The target is a bacterial MarR family transcriptional regulator: MKNAKQSRCVIGIKGQTPDPDYPVDIWFDSLKSVANVLSKENQELLKVIAEQQPQSVTELAALTGRAVSNVSRTLKTLGKYSLVEMQSTKTMLRPTVIHQEFLVVVNNDK

The starting binder is a nanobody (VHH): QVQLVETGGGLVQPGGSLRLSCTASGYTFKDSVSNWVRQAPGKGLEWLSGIFDDGDFTYYVDSVKGRFTISRDNAKNTLYLQMNSLQPDDTAVYFCARNAGGDFEPEAMDYWGQGTQVTVSS

Folding the sequences together gives this model.
Amino acid sequence: MKNAKQSRCVIGIKGQTPDPDYPVDIWFDSLKSVANVLSKENQELLKVIAEQQPQSVTELAALTGRAVSNVSRTLKTLGKYSLVEMQSTKTMLRPTVIHQEFLVVVNNDK
Amino acid sequence: QVQLVETGGGLVQPGGSLRLSCTASGYTFKDSVSNWVRQAPGKGLEWLSGIFDDGDFTYYVDSVKGRFTISRDNAKNTLYLQMNSLQPDDTAVYFCARNAGGDFEPEAMDYWGQGTQVTVSS
Repeated sequence: MKNAKQSRCVIGIKGQTPDPDYPVDIWFDSLKSVANVLSKENQELLKVIAEQQPQSVTELAALTGRAVSNVSRTLKTLGKYSLVEMQSTKTMLRPTVIHQEFLVVVNNDK
Repeated sequence: QVQLVETGGGLVQPGGSLRLSCTASGYTFKDSVSNWVRQAPGKGLEWLSGIFDDGDFTYYVDSVKGRFTISRDNAKNTLYLQMNSLQPDDTAVYFCARNAGGDFEPEAMDYWGQGTQVTVSS
């Protein structure tokens, strides 16, 4: 019951040995790419989407004080990693958050 | 100078297919969100489909889902619309248009082509 309601995303780094206790949901090329995609600004954006449920990209831009083009580019990036979903309703794009919790697994084996 | 030039319109029978093309010049096509919009006789503008700059995300109005396919070739600066199962109420002038991103309201489009006529009739 708890696991069905909690959408934790396990992030792994390509080229590292997977840990069977932490099955990876999304593979990133590097820890740097994780930091770029899950930057503080992008985490704040995810939080605004989850909490305020904007009905459009324009509304999300207004809520965050960011330019529409900047928010749109960020949403495209997050969508490529399946961190948000974009759903069109007539002429508006509505973002929704897929994951609210992230676990980055770094295995620096020798 | 920015130019968007649509081609591929014409007369087609119901159930037929057409492929529209839009060639862009005067701006960096690969960095923009591109759209198809149509205007039926005596009607307002209707956004049909949009495609993000690298083509990974596509969106459609419900009335054309499954029949129309948007695509782009950034090497040729060209936007496409494959239209299948055309019906008489698809008769319209079809425009390609660019927006800065975000939502797809026609008011958000900053550059427009001159349009190409599509006529579906028996």

The site spans target helix residues, including V57, T58, S72 and the basic R73, K76 and K80, and a strand-and-loop stretch from M86 to L93. Residues are the binder's unless marked as the target's, and numbering is sequential, following no antibody scheme. All structures and outcomes here are computed predictions, untested by experiment.

## Trial 1

Problem: In CDR3, D103 touches target S56, V57 and M92 and hydrogen-bonds to target V57, T58 and L93; P106 has no stable contact. Is D103S+P106I predicted to bind less well than the start?

Solution: No, better, and it becomes the running best. The pose shifts: S103 touches only target V57, while I106 and framework W47 form backbone hydrogen bonds with target T91 and K90, respectively. D53 loses its salt bridge to target K76. Isoleucine supplies the backbone NH that proline lacks, which may help, though neither mutation is isolated.

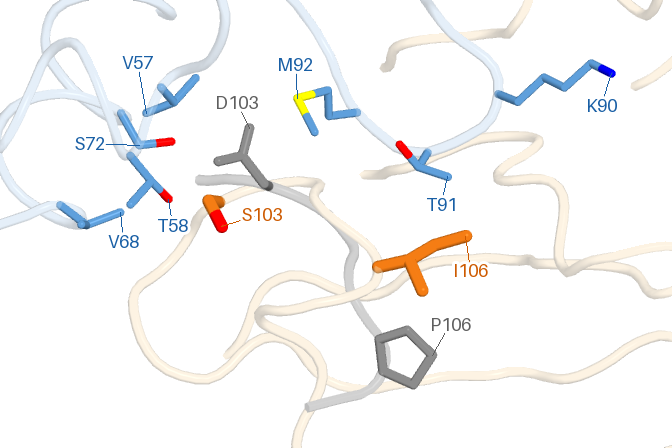
D103S+P106I near target V57, K90 and T91, with old side chains gray, new ones orange and target residues blue. Throughout, dashed lines are the polar contacts of just the one model drawn; the description keeps to bonds found in a majority of the models.

## Trial 2

Problem: G102 in CDR3 hydrogen-bonds through its backbone to target S72, and I106 touches target T91. Would G102Q+I106L be a predicted step backward?

Solution: No, more like standing still, so the running best stays. Both backbone bonds survive, perhaps explaining the tolerance. Q102 reaches target S69, while a few other contacts lapse.

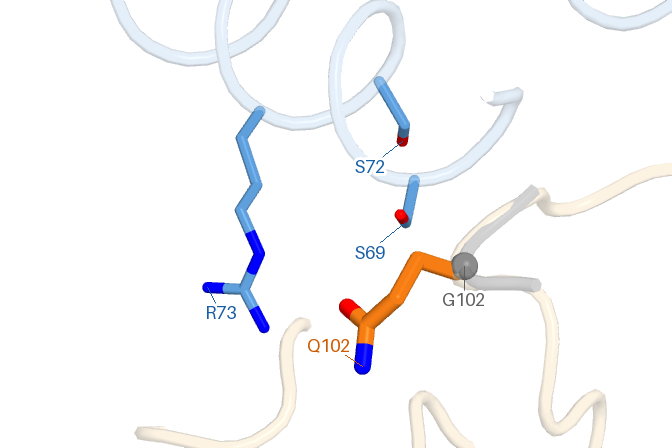
G102Q beside target S69, S72 and R73.

## Trial 3

Problem: E105 in CDR3 hydrogen-bonds to the target backbone at V57 and T58 and to the T58 side chain; I106 pairs with target T91. True or false: E105Q+I106Y lowers predicted binding.

Solution: True, greatly, and no reliable pose emerges. Neutral glutamine may accept those bonds less well, or tyrosine may crowd the target loop.

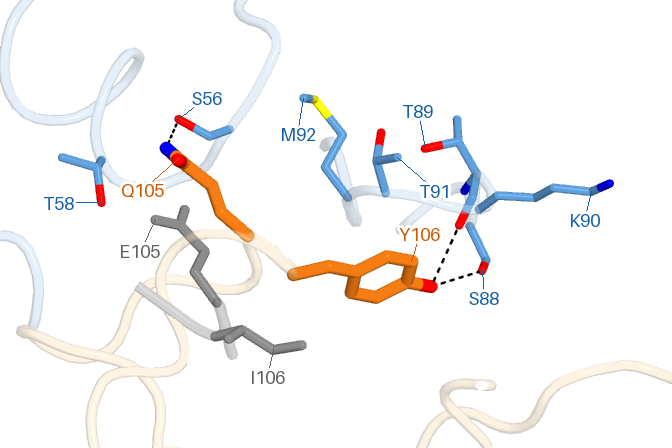
E105Q+I106Y near target T58, T91 and M92.

## Trial 4

Problem: F52 in CDR2 lies against target S72 and K76, and E105 bonds to target V57 and T58. Does predicted binding get worse or better with F52W+E105W?

Solution: Much worse, most likely; the binder cannot be placed with confidence. Tryptophan cannot mimic glutamate's hydrogen-bond acceptors, a plausible cause, although this pair cannot assign blame.

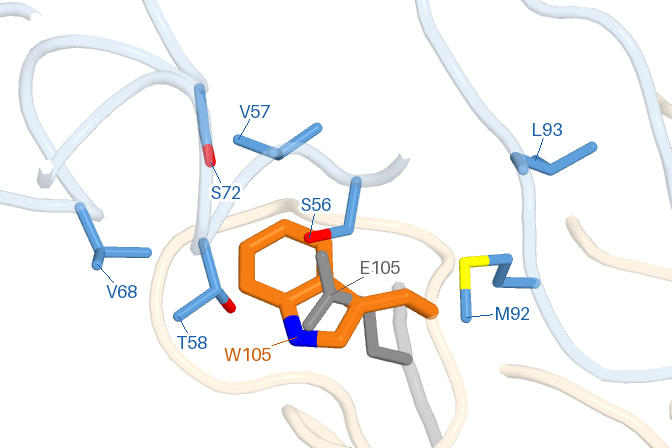
E105W among target V57, T58 and M92.

## Trial 5

Problem: E105 reaches target T58, and I106 pairs backbones with target T91. Does E105D+I106P do anything to predicted binding?

Solution: Yes, it weakens it severely, leaving the pose uncertain. Aspartate keeps the charge but may fall short, and proline probably disrupts the backbone pairing.

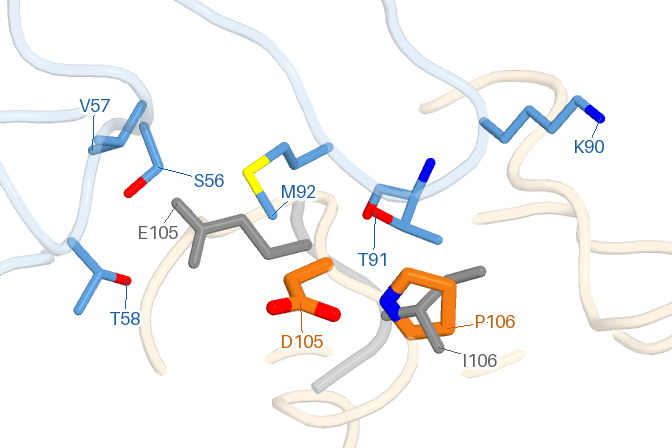
E105D+I106P overlaid on the earlier pose, near target T58 and T91.

## Trial 6

Problem: The backbones of G102 and I106 bond to target S72 and T91, respectively. Say whether G102T+I106K raises predicted binding.

Solution: It doesn't; it lowers it sharply, with no dependable pose. Branched threonine might strain CDR3, or charged lysine might pack less well than isoleucine.

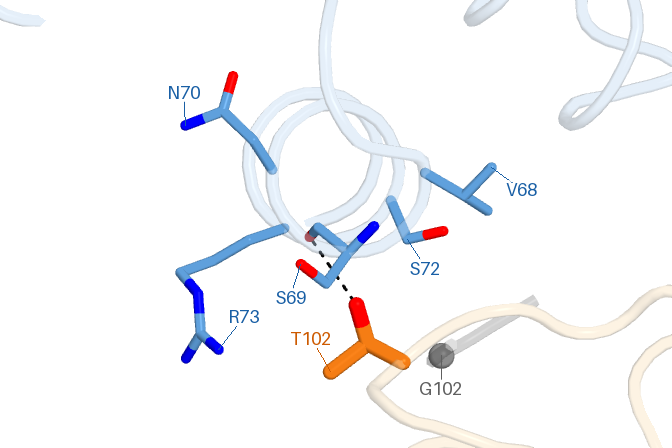
G102T near target S69, S72 and R73.

## Trial 7

Problem: G55 in CDR2 has no lasting target contact, whereas I106 holds target T91. Is G55S+I106P expected to bind less well than the running best?

Solution: Yes, far less well, and its placement is unresolved. Proline's missing NH is again a suspect, though serine may contribute.

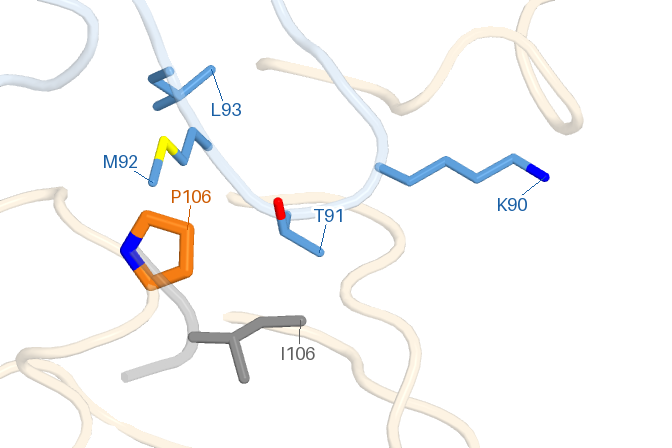
I106P beside target K90, T91 and M92.

## Trial 8

Problem: G102 bonds to target S72, and F104 in CDR3 rests on target L93. Would G102Y+F104K be a step backward?

Solution: Yes, predicted binding worsens greatly, and no convincing pose remains. Lysine is probably a poor partner for a greasy leucine; tyrosine's share is unknown.

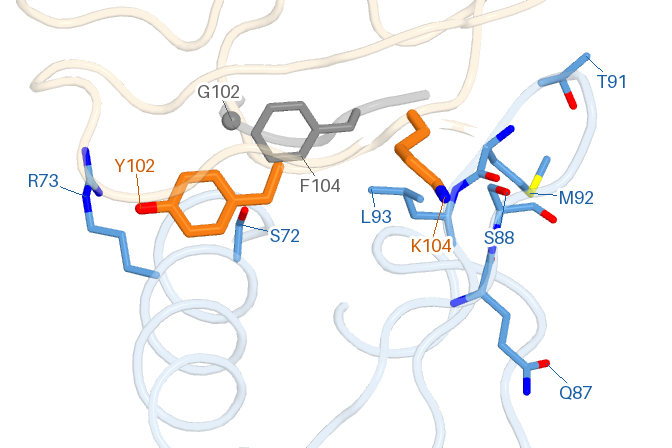
G102Y+F104K overlaid on the earlier pose, near target S72 and L93.

## Trial 9

Problem: Y59 in CDR2 covers target M86 and L93, and S103 touches target V57. True or false: Y59R+S103L is modelled to bind less well than the running best.

Solution: True, by a wide margin, with no trustworthy pose. Arginine may disturb the hydrophobic patch, or leucine may fit poorly at 103.

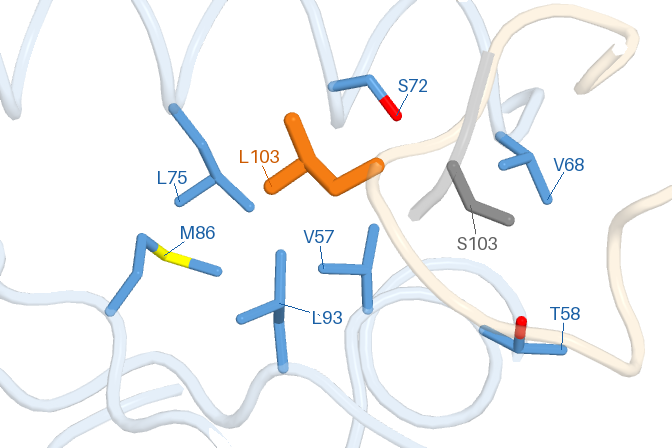
S103L among target V57, V68 and L93.

## Trial 10

Problem: F52 sets its ring against target S72 and K76. Does predicted binding get worse or better with F52E?

Solution: Worse, most likely, and the pose is uncertain. An acid near lysine looks attractive, but the ring's broad packing surface apparently matters more.

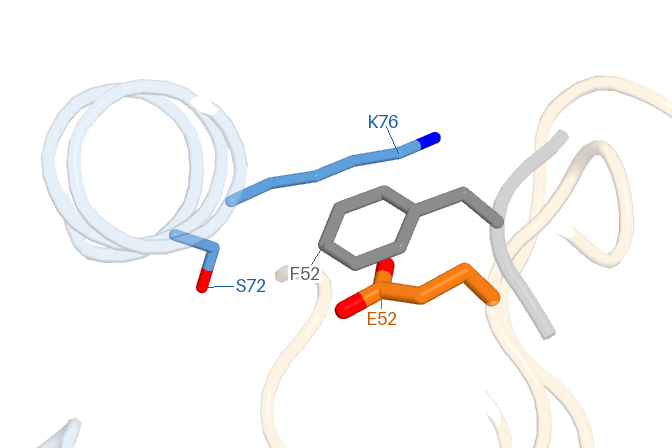
F52E beside target S72 and K76.

## Trial 11

Problem: F52D puts a shorter acid in place of the same ring on target S72 and K76. Does it affect predicted binding at all?

Solution: Yes, it weakens it, again without a reliable pose. Both acids suggest that charge cannot replace aromatic packing here.

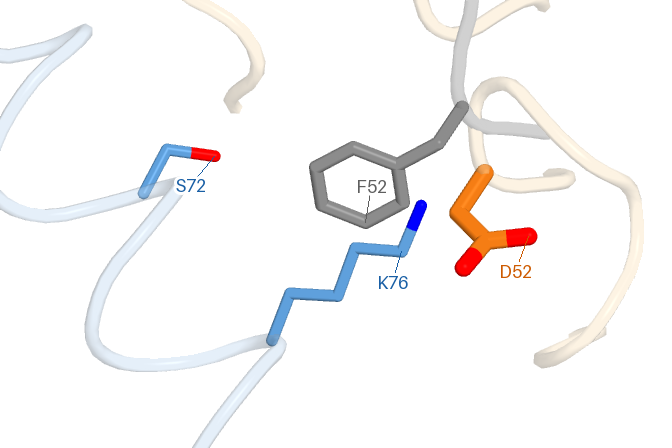
F52D beside target S72 and K76.

## Trial 12

Problem: F57 in CDR2 leans on target K76 and K80. Say whether F57T raises predicted binding.

Solution: It does, and F57T joins the running best. T57 touches only target K76. A small polar residue may suit these charged surroundings, but the contacts alone don't explain the gain.

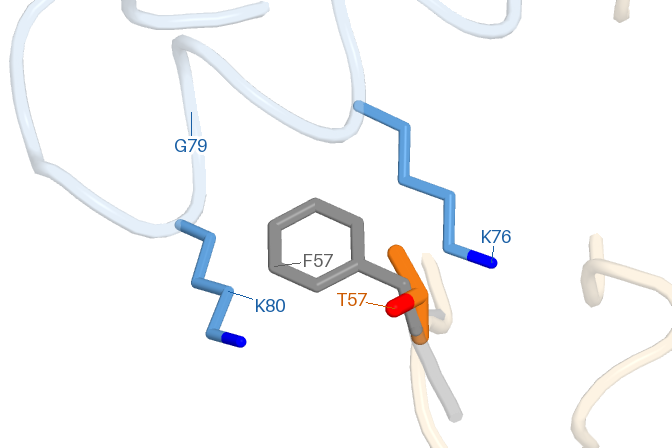
F57T near target K76, G79 and K80.

## Trial 13

Problem: F52 meets target S72 and K76, while E105 bonds to target V57 and T58. Is F52S+E105N predicted to bind less well than the running best?

Solution: Yes, much less well, with no settled placement. Serine gives up the ring and asparagine gives up charge and reach; either could be costly.

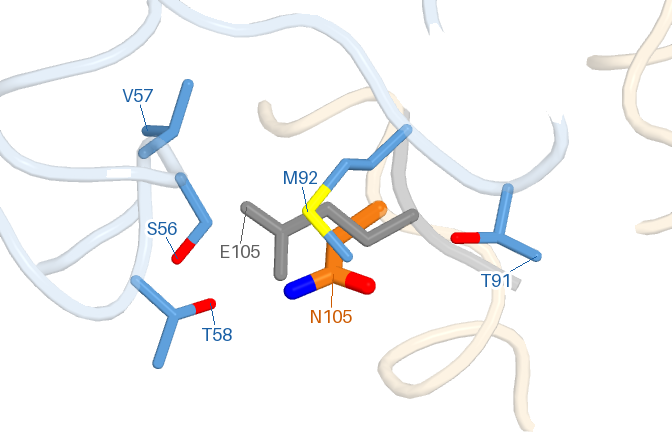
E105N overlaid on the earlier pose, near target V57 and T58.

## Trial 14

Problem: F52 contacts target S72 and K76; N99 in CDR3 has no stable target contact. Would F52W+N99D be a predicted step backward?

Solution: No, a large step forward, and both mutations are kept. W52 spans target S72, K76 and now R73, although G101 loses its backbone bond to target S69. The larger ring plausibly suits these long basic side chains. D99 gains no contact but could help through its charge, so the credit cannot be divided. In hindsight, E105W looks the likelier culprit in trial 4.

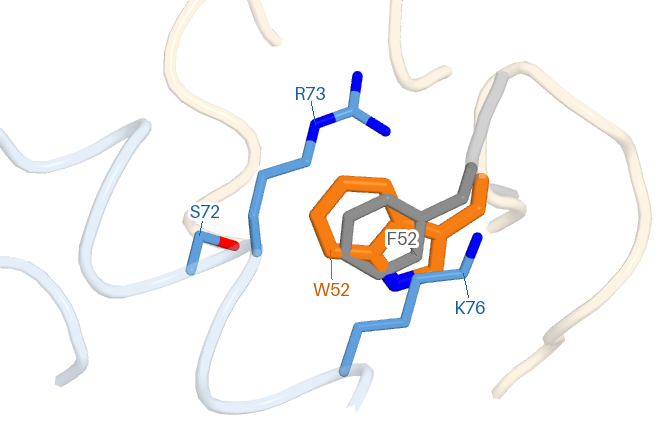
F52W beside target S72, R73 and K76.

## Trial 15

Problem: D54 in CDR2 forms a salt bridge with target K76, and G102 bonds to target S72. True or false: D54E+G102M lowers predicted binding.

Solution: False; it is about equal, and the running best stays. M102 keeps the backbone bond and touches target R73. E54 loses the bridge, but D56 picks up target K76, perhaps compensating.

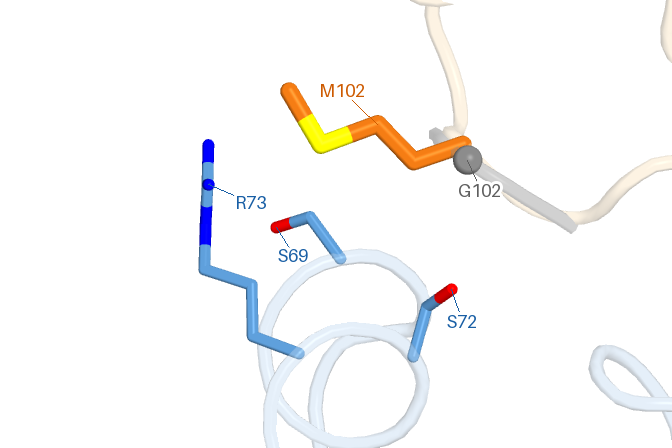
G102M near target S69, S72 and R73.

## Trial 16

Problem: F104 and I106 now each use both packing and backbone pairing, with target L93 and T91 respectively. Does predicted binding get worse or better with F104W+I106N?

Solution: Far worse, most likely. The binder adopts a different pose where neither residue holds the target. Extra bulk at 104 or polarity at 106 may unseat the paired backbone.

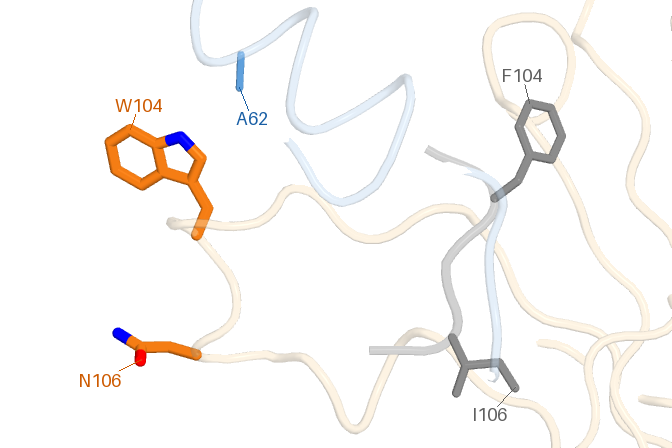
F104W+I106N with target A62, the old binder overlaid on the new pose.

## Trial 17

Problem: S103 sits against target V57. Does S103E do anything to predicted binding?

Solution: Not really, and it is not carried forward. E103 touches target V68 instead, apparently an even trade between valines.

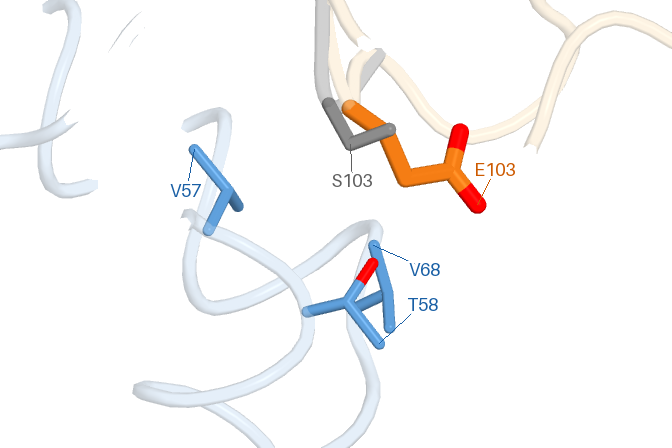
S103E near target V57, T58 and V68.

## Trial 18

Problem: Y59 and F104 both press on target L93, with Y59 also meeting target M86. Say whether Y59R+F104S raises predicted binding.

Solution: It doesn't; it lowers it steeply, leaving no credible pose. Removing both rings probably strips the hydrophobic patch of its partners.

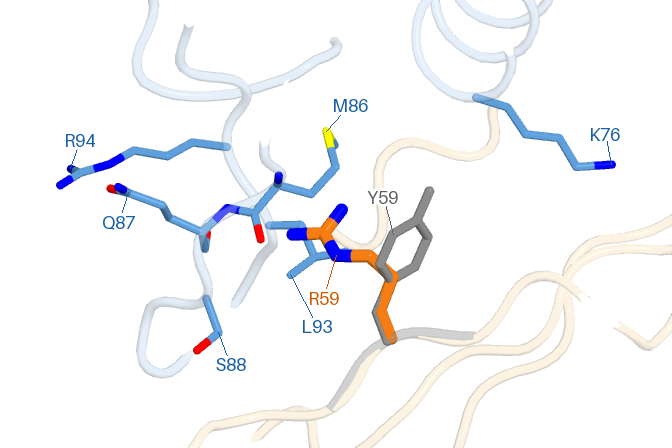
Y59R overlaid on the earlier pose, near target M86 and L93.

## Trial 19

Problem: D56 in CDR2 forms a salt bridge with target K80. Is D56Y expected to bind less well than the running best?

Solution: No, about as well, and the running best stays. Y56 makes no steady contact, suggesting that this bridge contributes little.

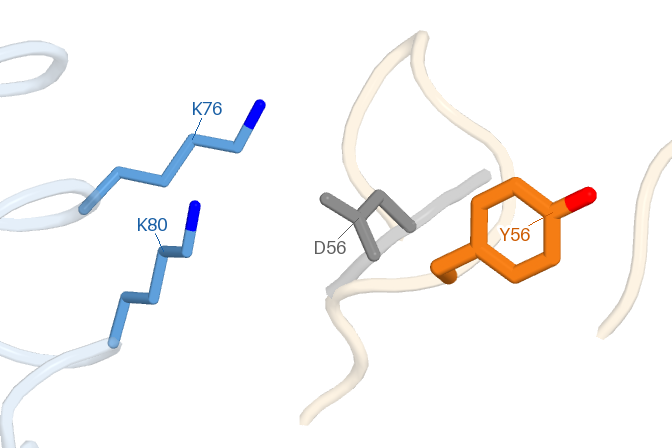
D56Y near target K76 and K80.

## What the predictions favor

The overall best, D103S+P106I+F57T+F52W+N99D, is predicted to bind far better than the start, in a confident pose: QVQLVETGGGLVQPGGSLRLSCTASGYTFKDSVSNWVRQAPGKGLEWLSGIWDDGDTTYYVDSVKGRFTISRDNAKNTLYLQMNSLQPDDTAVYFCARDAGGSFEIEAMDYWGQGTQVTVSS

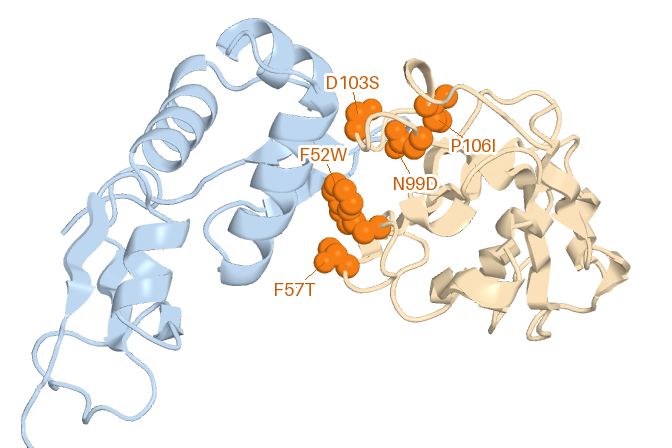
The final complex, with the target pale blue, the binder pale orange and side chains that differ from the start as orange spheres.

Along the target's strand and loop, the predictions favor backbone pairing supported by hydrophobic side chains: W47 with target K90, F104 with target L93, and isoleucine or leucine at 106 with target T91. Y59 covers target M86 and L93, while E105 offers a long acidic side chain to target T58. Against the target's basic helix, they favor an aromatic at 52, best as tryptophan alongside D99, and threonine over phenylalanine at 57.

There is room for glutamine or methionine at 102 and glutamate at 103, and individual salt bridges at 54 and 56 appear dispensable. The predictions argue directly against acids at 52. On the less certain evidence of paired mutations, they also discourage replacing Y59, F104 or E105, or putting proline, tyrosine, lysine or asparagine at 106.